The target was a DUF4369 domain-containing protein from Pedobacter.

Target sequence: MTIKQILPITLSLCLFMSCKKNNEKVVFNGTYKGKFIEGLTNQLVSVNAEIKFDGTDYIATNGTGIFAVENSQIKFSMAYIATMDYIGNKVLNGDYKFVIKGDSLILDRITSEINYKNQYRLKRMN

Starting nanobody, numbered sequentially along the chain: QVQLVESGGGSVQAGGSLRLSCAASGNIRNIRQMGWFRQGPGKEREGVASINTKFDRPYYTDSVKGRFTISQDNAKNTIYLQMNSLKPEDTAMYFCAGVNLPKPSRSPFGNFNYWGRGTQVTVSS

A model of the two together, with the target as the first chain:
């Protein structure tokens, strides 16, 4: 056995471990149901919410579009508002931080407004 | 590149039913929304029903809710419009339409870019 054959095996292992460390994409799939919580801290409103994820597409109670995930952030790009009973503050659009704990998904809108909450509290249903 | 072909139009008495079909062909794998529009005599074209084809989510204009049903058969790349309890005011040319990627819109009937040639529906009193 030549040194060249040993080197390819050793290099492959190192590249394999390095490639695993650089994979940061989180994939969302399935149906999540729960609450959308919005408003000033002492005037919060809570309503039912549902989000379905499939590939790069999402559909929520009041709209649909595409989403992208980077690190612990998700960007929703809404294509249209899809409700006959329009409620503008319930439209899922923009940048959110996400936390996943088991079947629970928490989305917090990225904003500079300290006393204003825009949060989804969801549980995976399938 | 995308072809939409409607069928199923015709004449019917008020209270009757018709089922429209729209077969899609060509480069259709990115079609995200399909729908039915209509244009009556002297009127602007209006949305009737549309469907998000990935999530199978229908939308209806108020005047047809409870009477019309949009559906799809993904194996045949076809959408349908079941029209029940037809009224003379439903008389129009009905067009199938589609859009491949979501575009900003405040309506599930906005920003369609593929259109069929239409099929005539006539409802007599």
């Amino acid at each position: 056995m030549t040194i060249k054959q040993i080197l390819p095996i050793t290099l492959s292992l190192c590249l394999f471990m390095s490639c695993k460390k650089n994979n940061e994409k989180v994939v969302f799939n399935g149906t999540y149901k729960g609450k959308f919580i919005e408003g000033l801290t002492n005037q919060l409103v809570s309503v039912n919410a549902e989000i379905k994820f499939d590939g790069t597409d999402y559909i929520a109670t009041n709209g649909t579009g595409i989403f992208a995930v980077e690190n612990s952030q998700i960007k929703f790009s809404m294509a249209y508002i899809a409700t006959m009973d329009y409620i503008g503050n319930k439209v899922l659009n923009g940048d959110y931080k996400f936390v996943i704990k088991g079947d629970s998904l928490i989305l917090d809108r990225i904003t500079s407004e300290i006393n204003y909450k825009n949060q989804y509290r969801l549980k995976r249903m399938n | 590149q995308v072809q939409l072909v409607e069928s199923g139009g015709g004449s019917v008495q008020a209270g009757g039913s018709l089922r429209l079909s729209c077969a899609a062909s060509g480069n259709i794998r990115n079609i995200r929304q399909m729908g039915w529009f209509r244009q009556g005599p002297g009127k602007e074209r209006e949305g009737v029903a549309s469907i998000n084809t990935k999530f199978d989510r229908p939308y209806y204009t108020d005047s047809v809710k409870g009477r019309f049903t949009i559906s799809q058969d993904n194996a045949k790349n076809t959408i349908y419009l079941q029209m029940n309890s037809l009224k003379p005011e439903d008389t129009a040319m009905y067009f199938c339409a589609g859009v491949n990627l979501p575009k900003p819109s405040r309506s599930p009937f906005g920003n369609f870019n593929y259109w069929g040639r239409g099929t005539q529906v006539t409802v007599s009193s």

All structures and binding effects described here were computed, not measured in a laboratory.

## Variant 1

In F55E+K103R, the binder lost F55, which lay against target K52, F53, D54, D57, Y58 and I59, and K103, which grazed target A79. The pair was worth a look because it severely impaired predicted binding, leaving no credible pose. Glutamate probably suited that aspartate-flanked patch poorly, though neither swap was tested alone.

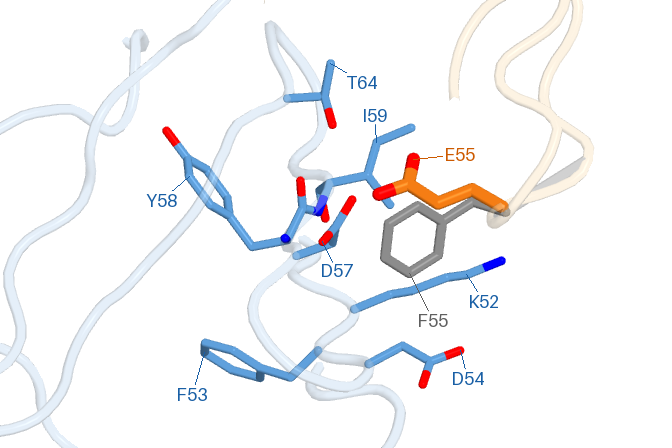
F55E overlaid on the baseline pose near target D54, D57 and I59, with the old side chain gray, the new orange and target residues blue. Dashes in these pictures mark polar contacts in a single prediction; the discussion ignores those that don't recur across predictions.

## Variant 2

F55M+R57I+Y59Q+S105R altered the same ring and the binder's contacts with target I59 (from R57), Y80 and A82 (from Y59), and the A79 and I81 backbone (from S105). This was likely a major setback, with no reliable pose. Losing two aromatic rings may have removed too much flat packing surface.

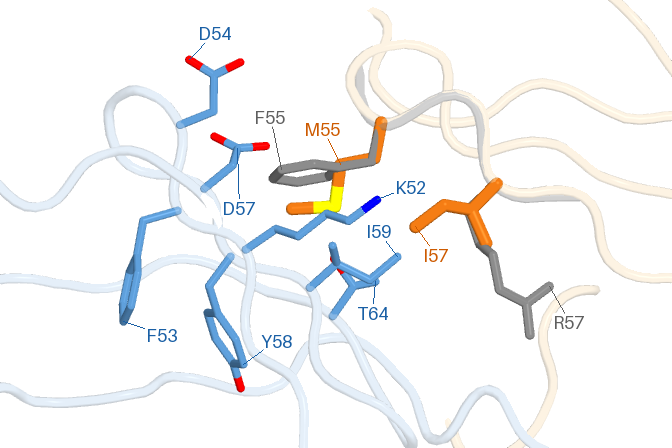
F55M+R57I overlaid on the baseline pose near target Y58 and I59.

## Variant 3

K54I+Y59D+S107I replaced binder K54, which hydrogen-bonded to the target's D54 backbone and salt-bridged its D57, along with Y59 and S107, both beside target Y80. This binder was predicted to bind far less avidly, and its placement was uncertain. Shedding positive charge while adding negative plausibly hurt against an acidic site.

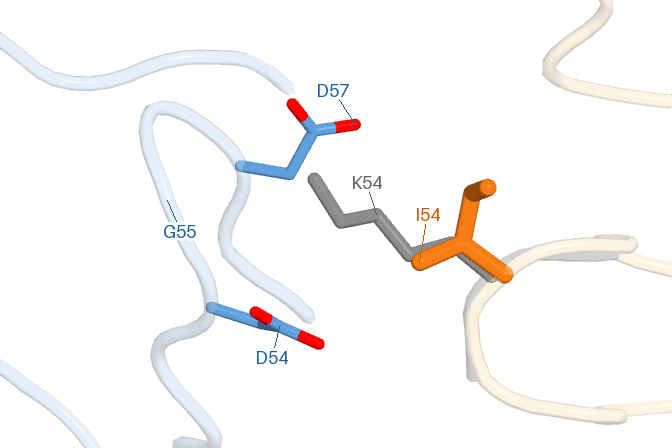
K54I overlaid on the baseline pose near target D54 and D57.

## Variant 4

F55D+P102V+P108L changed the binder's phenylalanine and two prolines resting on target A79 and Y80, respectively. The modelled interaction was greatly weakened, and no convincing complex emerged. Aspartate might have repelled the target's aspartates, while losing the prolines could have loosened CDR3, the third binding loop.

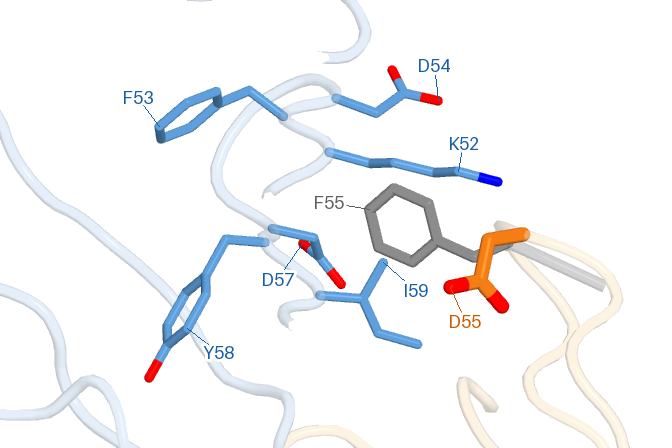
F55D overlaid on the baseline pose near target D54 and D57.

## Variant 5

F55P+P102K+K103L again replaced the binder's ring, plus two residues adjoining target A79. The predicted outcome was a large loss of affinity, without a dependable pose. Proline could hardly cover the same surface and may have distorted CDR2.

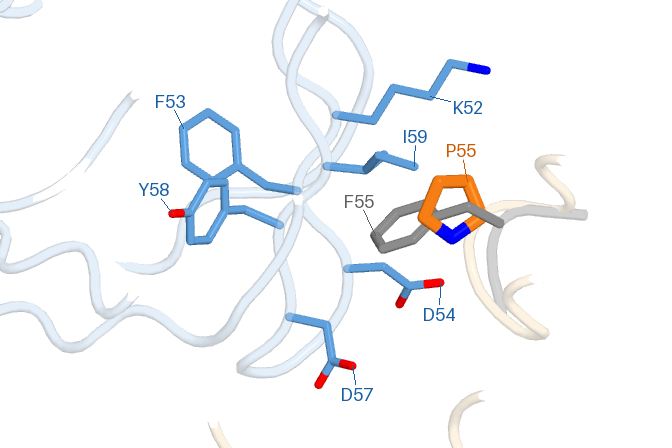
F55P overlaid on the baseline pose near target K52, Y58 and I59.

## Variant 6

R32G+N52R+Y59H+S107P changed binder R32, salt-bridged to target D57; Y59, packed on target Y80 and A82; and two residues lightly touching Y80. It merited attention for sharply impairing computed binding, with no pose to trust. The missing bridge or crowding by arginine near Y80 could have been responsible.

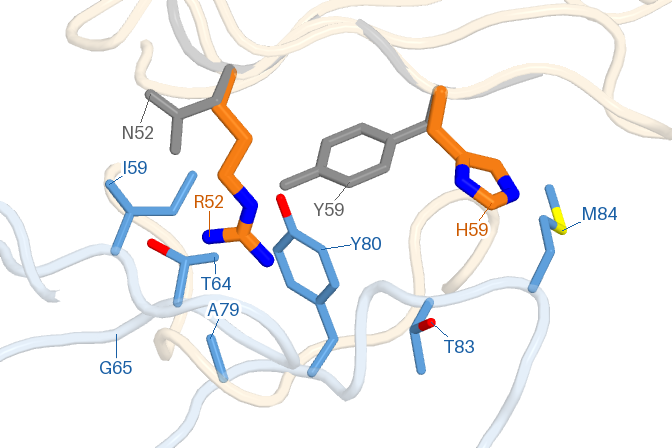
Y59H+N52R overlaid on the baseline pose near target T64 and Y80.

## Variant 7

K54R+S105N swapped the binder lysine engaging target D54 and D57 and the serine bonded to the target's A79 and I81 backbone. This was likely an improvement, and it became the baseline. Binder R54 kept the D57 salt bridge but lost the D54 contacts, N105 kept only the A79 bond, and N52 gained a hydrogen bond to target Y80. Arginine preserved the charge that suited this acidic patch, but the contacts did not clearly explain the gain.

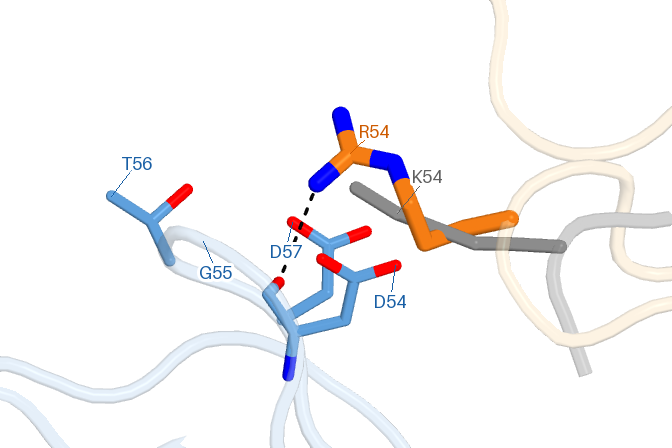
K54R beside target D54 and D57.

## Variant 8

Q33H+R57Q+N105L+R106G changed binder Q33, hydrogen-bonded to target Y80; R57, against target I59; and N105 and R106, bonded to the target backbone at A79 and Y86. The binder was predicted to bind more avidly, and all four swaps were carried forward.

Binder H33 packed on Y80 without the hydrogen bond, Q57 still met I59, and L105 added packing on Y80. G106 traded the Y86 bond for backbone bonds with A79 and I81. Glycine's flexibility perhaps let the two main chains pair more closely, though its contribution was not isolated.

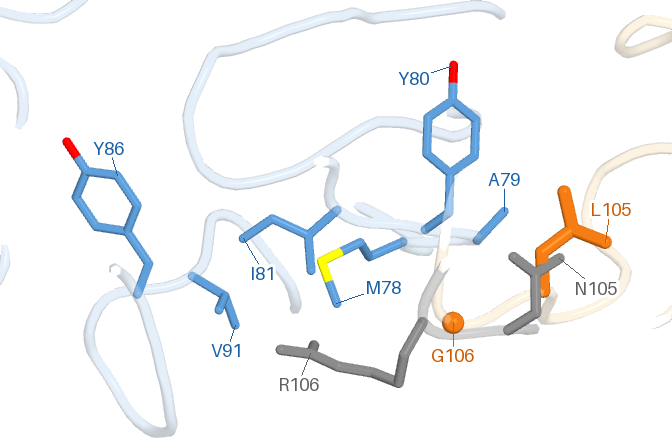
R106G+N105L beside target A79, Y80, I81 and Y86.

## Variant 9

F55S+Y59I+L105P+P108A replaced the binder's phenylalanine and three residues packed against target Y80. The predicted interaction was much weaker, with no settled pose. Both contact patches probably lost packing, and proline, lacking an amide hydrogen, may have disrupted backbone pairing.

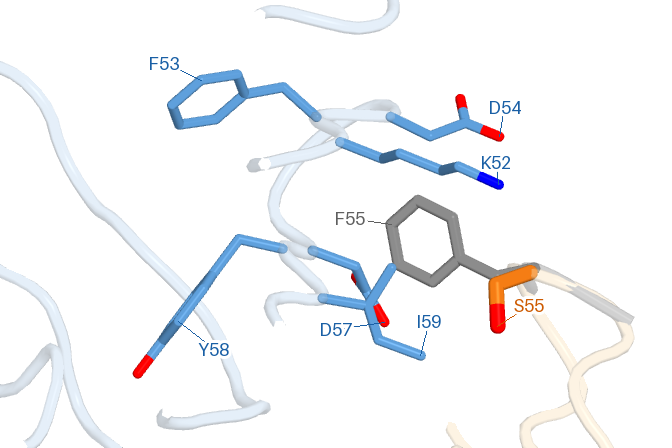
F55S overlaid on the baseline pose near target F53, Y58 and I59.

## Variant 10

H33Q+Q57R+L105S+G106E restored three starting residues at the binder's contacts with target Y80, I59 and A79, and replaced the backbone-pairing glycine. The prediction was a loss of affinity, so the baseline stood.

Binder Q33 regained its hydrogen bond to Y80, but S105 lacked leucine's packing and E106 merely brushed I81. Binder R54 also lost its hold on target D54, and Y59 its hydrogen bond to Y80, both present in the baseline. Losing glycine's backbone bonds was a plausible cause.

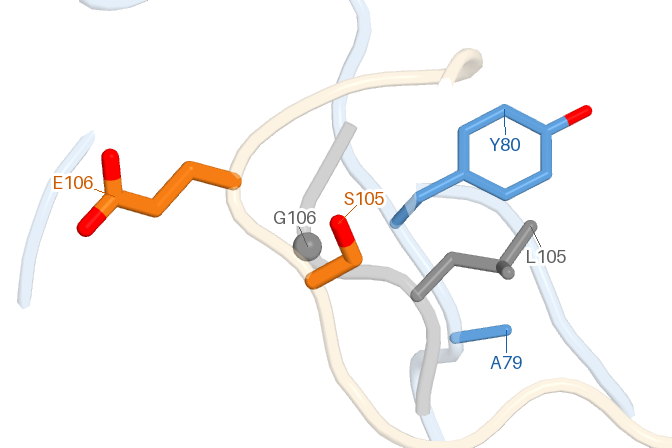
L105S+G106E beside target A79 and Y80.

## Variant 11

N100R+K103G+L105N changed binder N100, which had no steady contact; K103, which skimmed target A79; and L105, which touched A79 and Y80. It was worth a look because it improved predicted binding, and it became the baseline.

Binder R100 formed a salt bridge with target D57, G103 still skimmed A79, and N105 made no lasting contact. Elsewhere, binder H33 gained a hydrogen bond to Y80, L101 settled on A79, R54 exchanged its earlier contacts with target D54 for a salt bridge, and R32 lost packing on D57. Better charge pairing may have outweighed the losses.

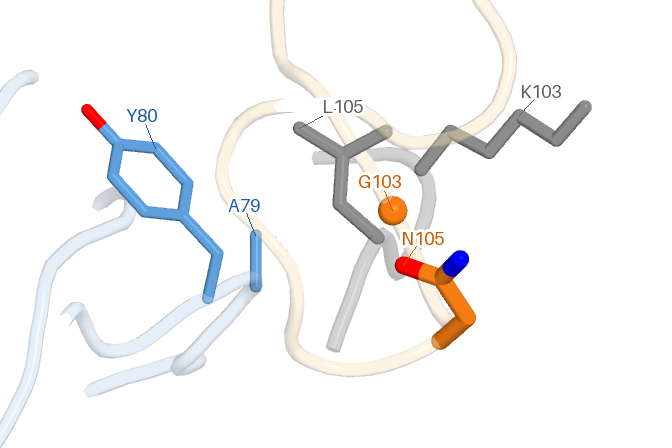
L105N+K103G beside target A79 and Y80.

## Variant 12

F55V+Y59A+S107H exchanged the binder's ring near target I59, the tyrosine bonded to target Y80, and a serine at Y80's edge. This was likely a serious setback, yielding no trustworthy pose. Valine and alanine were hydrophobic but presumably too small to replace the rings.

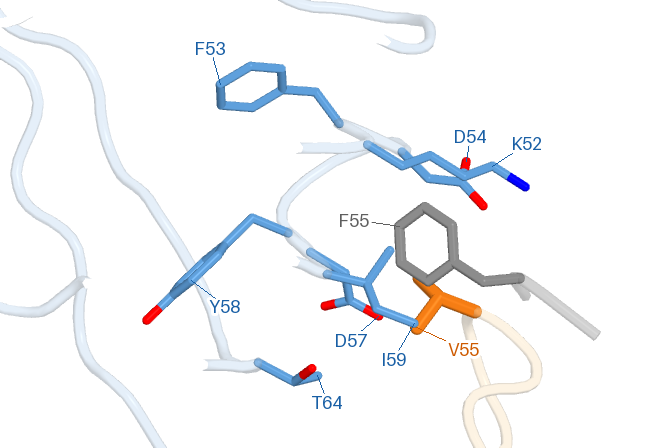
F55V beside target K52, Y58 and I59.

## Variant 13

N52D+G106T altered two binder hydrogen-bonding sites, facing target Y80 and the I81 backbone. The binder was expected to bind much less avidly, and its pose was unresolved. Aspartate lacked asparagine's side-chain donor, while branched threonine might have hindered the main chain's approach.

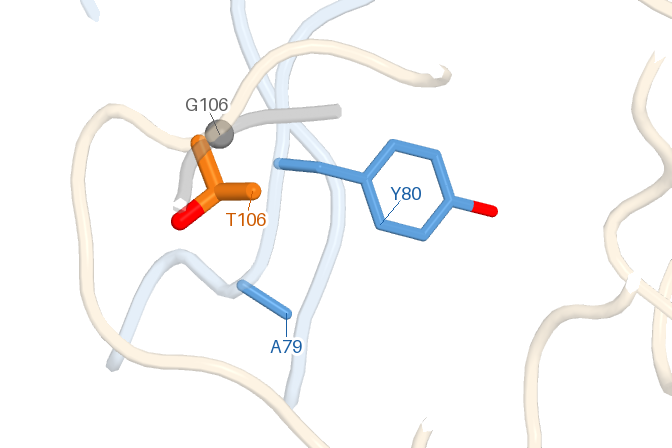
G106T beside target A79 and Y80.

## Variant 14

F55W+G106D swapped the binder's broadly packed phenylalanine and the glycine paired with target I81. The computed interaction was drastically weakened, with no secure placement. Tryptophan may have been too bulky, but the glycine swap alone could have accounted for it.

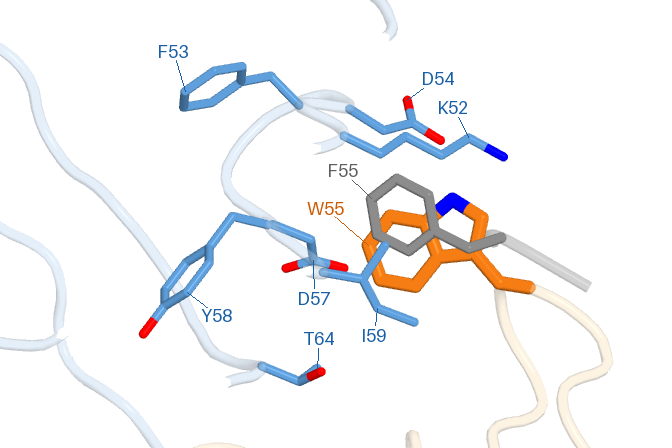
F55W beside target K52, D57 and I59.

## Variant 15

R54L+G106S replaced the binder arginine bridging to target D54 and the glycine bonded to target I81. Predicted affinity fell steeply, and no reliable complex formed. Leucine could not pair with a carboxylate, and even serine may have constrained the loop.

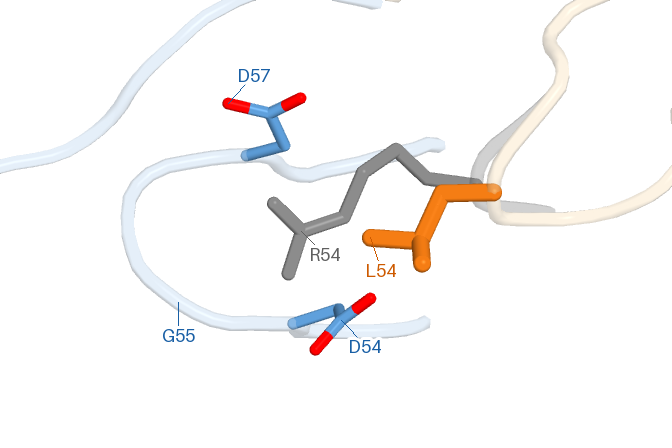
R54L overlaid on the baseline pose near target D54 and D57.

## Variant 16

H33I+L101N+G106Y changed binder residues touching target Y80, G65 and A79, and I81, respectively. It deserved a look for badly impairing modelled binding, leaving the pose undefined. Isoleucine could not supply histidine's hydrogen bond, and polar asparagine probably suited leucine's small nonpolar patch poorly.

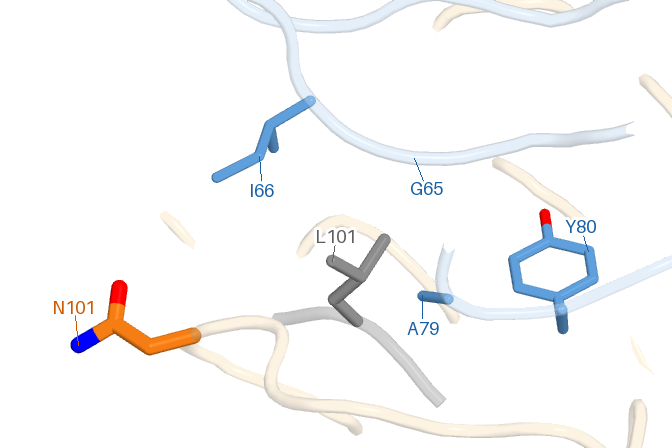
L101N overlaid on the baseline pose near target G65 and A79.

## Variant 17

R32D+G106Y+S107A reversed a binder charge paired with target D57 and altered the residues beside target I81 and Y80. This was likely a large setback, without a believable pose. Repulsion from D57 and disturbed backbone pairing were both reasonable explanations.

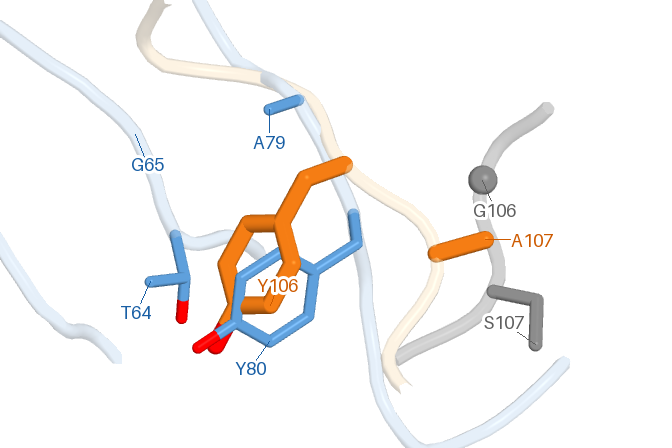
G106Y+S107A overlaid on the baseline pose near target A79 and Y80.

## Variant 18

N52I+R54H+F55V+P104F replaced the binder residues bonded to target Y80 and D54, the phenylalanine, and a proline grazing target A79. The binder was predicted to bind far less avidly, with no clear pose. Mostly neutral histidine was probably a poor substitute for arginine, compounding the lost ring and hydrogen bond.

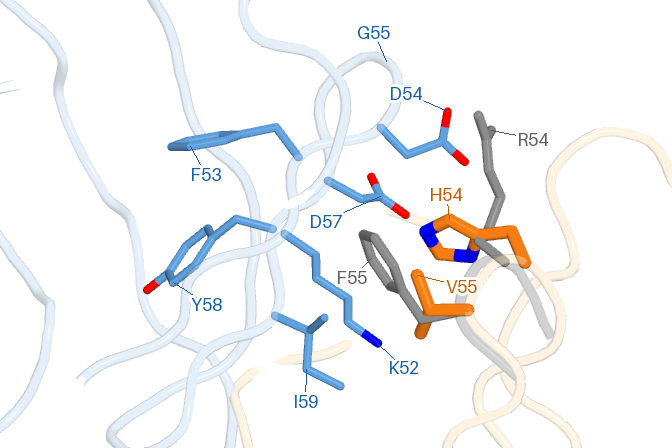
F55V+R54H overlaid on the baseline pose near target D54, D57 and I59.

## The final design and the target's preferences

Variant 11 was the best overall, carrying Q33H+K54R+R57Q+N100R+K103G+S105N+R106G relative to the start. It was predicted to bind far better than the starting nanobody, with moderate confidence in its interface.

Final sequence: QVQLVESGGGSVQAGGSLRLSCAASGNIRNIRHMGWFRQGPGKEREGVASINTRFDQPYYTDSVKGRFTISQDNAKNTIYLQMNSLKPEDTAMYFCAGVRLPGPNGSPFGNFNYWGRGTQVTVSS

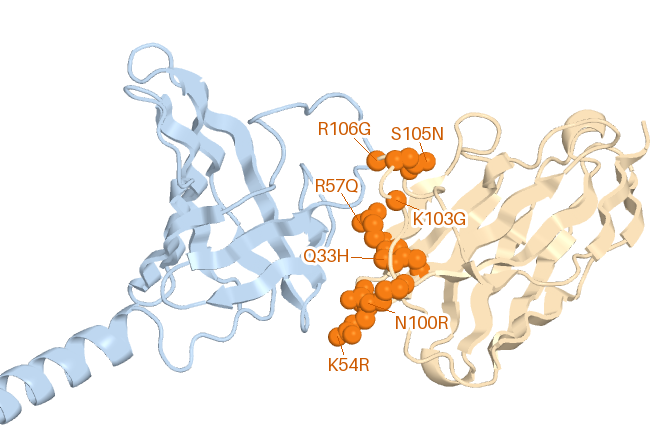
The final complex, with the target pale blue, the binder pale orange and side chains differing from the start as orange spheres.

The predictions favored positive charge facing the target's acidic pair: binder R32 and R100 against D57, and R54 against D54. Alongside, they favored phenylalanine at binder position 55, spread across the target's strand residues from K52 to I59, with binder Q57 also resting on I59.

Around target Y80, they favored hydrogen-bonding side chains at binder H33, N52 and Y59, with the two rings and prolines P102 and P108 providing packing. Hydrophobic binder L101 covered target G65 and A79, while G106 paired with the I81 backbone. Binder positions 103 and 105 appeared more forgiving.

The predictions argued against removing those positive charges, adding acidic residues near the target's aspartates, or replacing binder F55, Y59 or G106. Every variant that replaced one of those three fared worse, although always with other swaps present, so each individual preference remained an inference.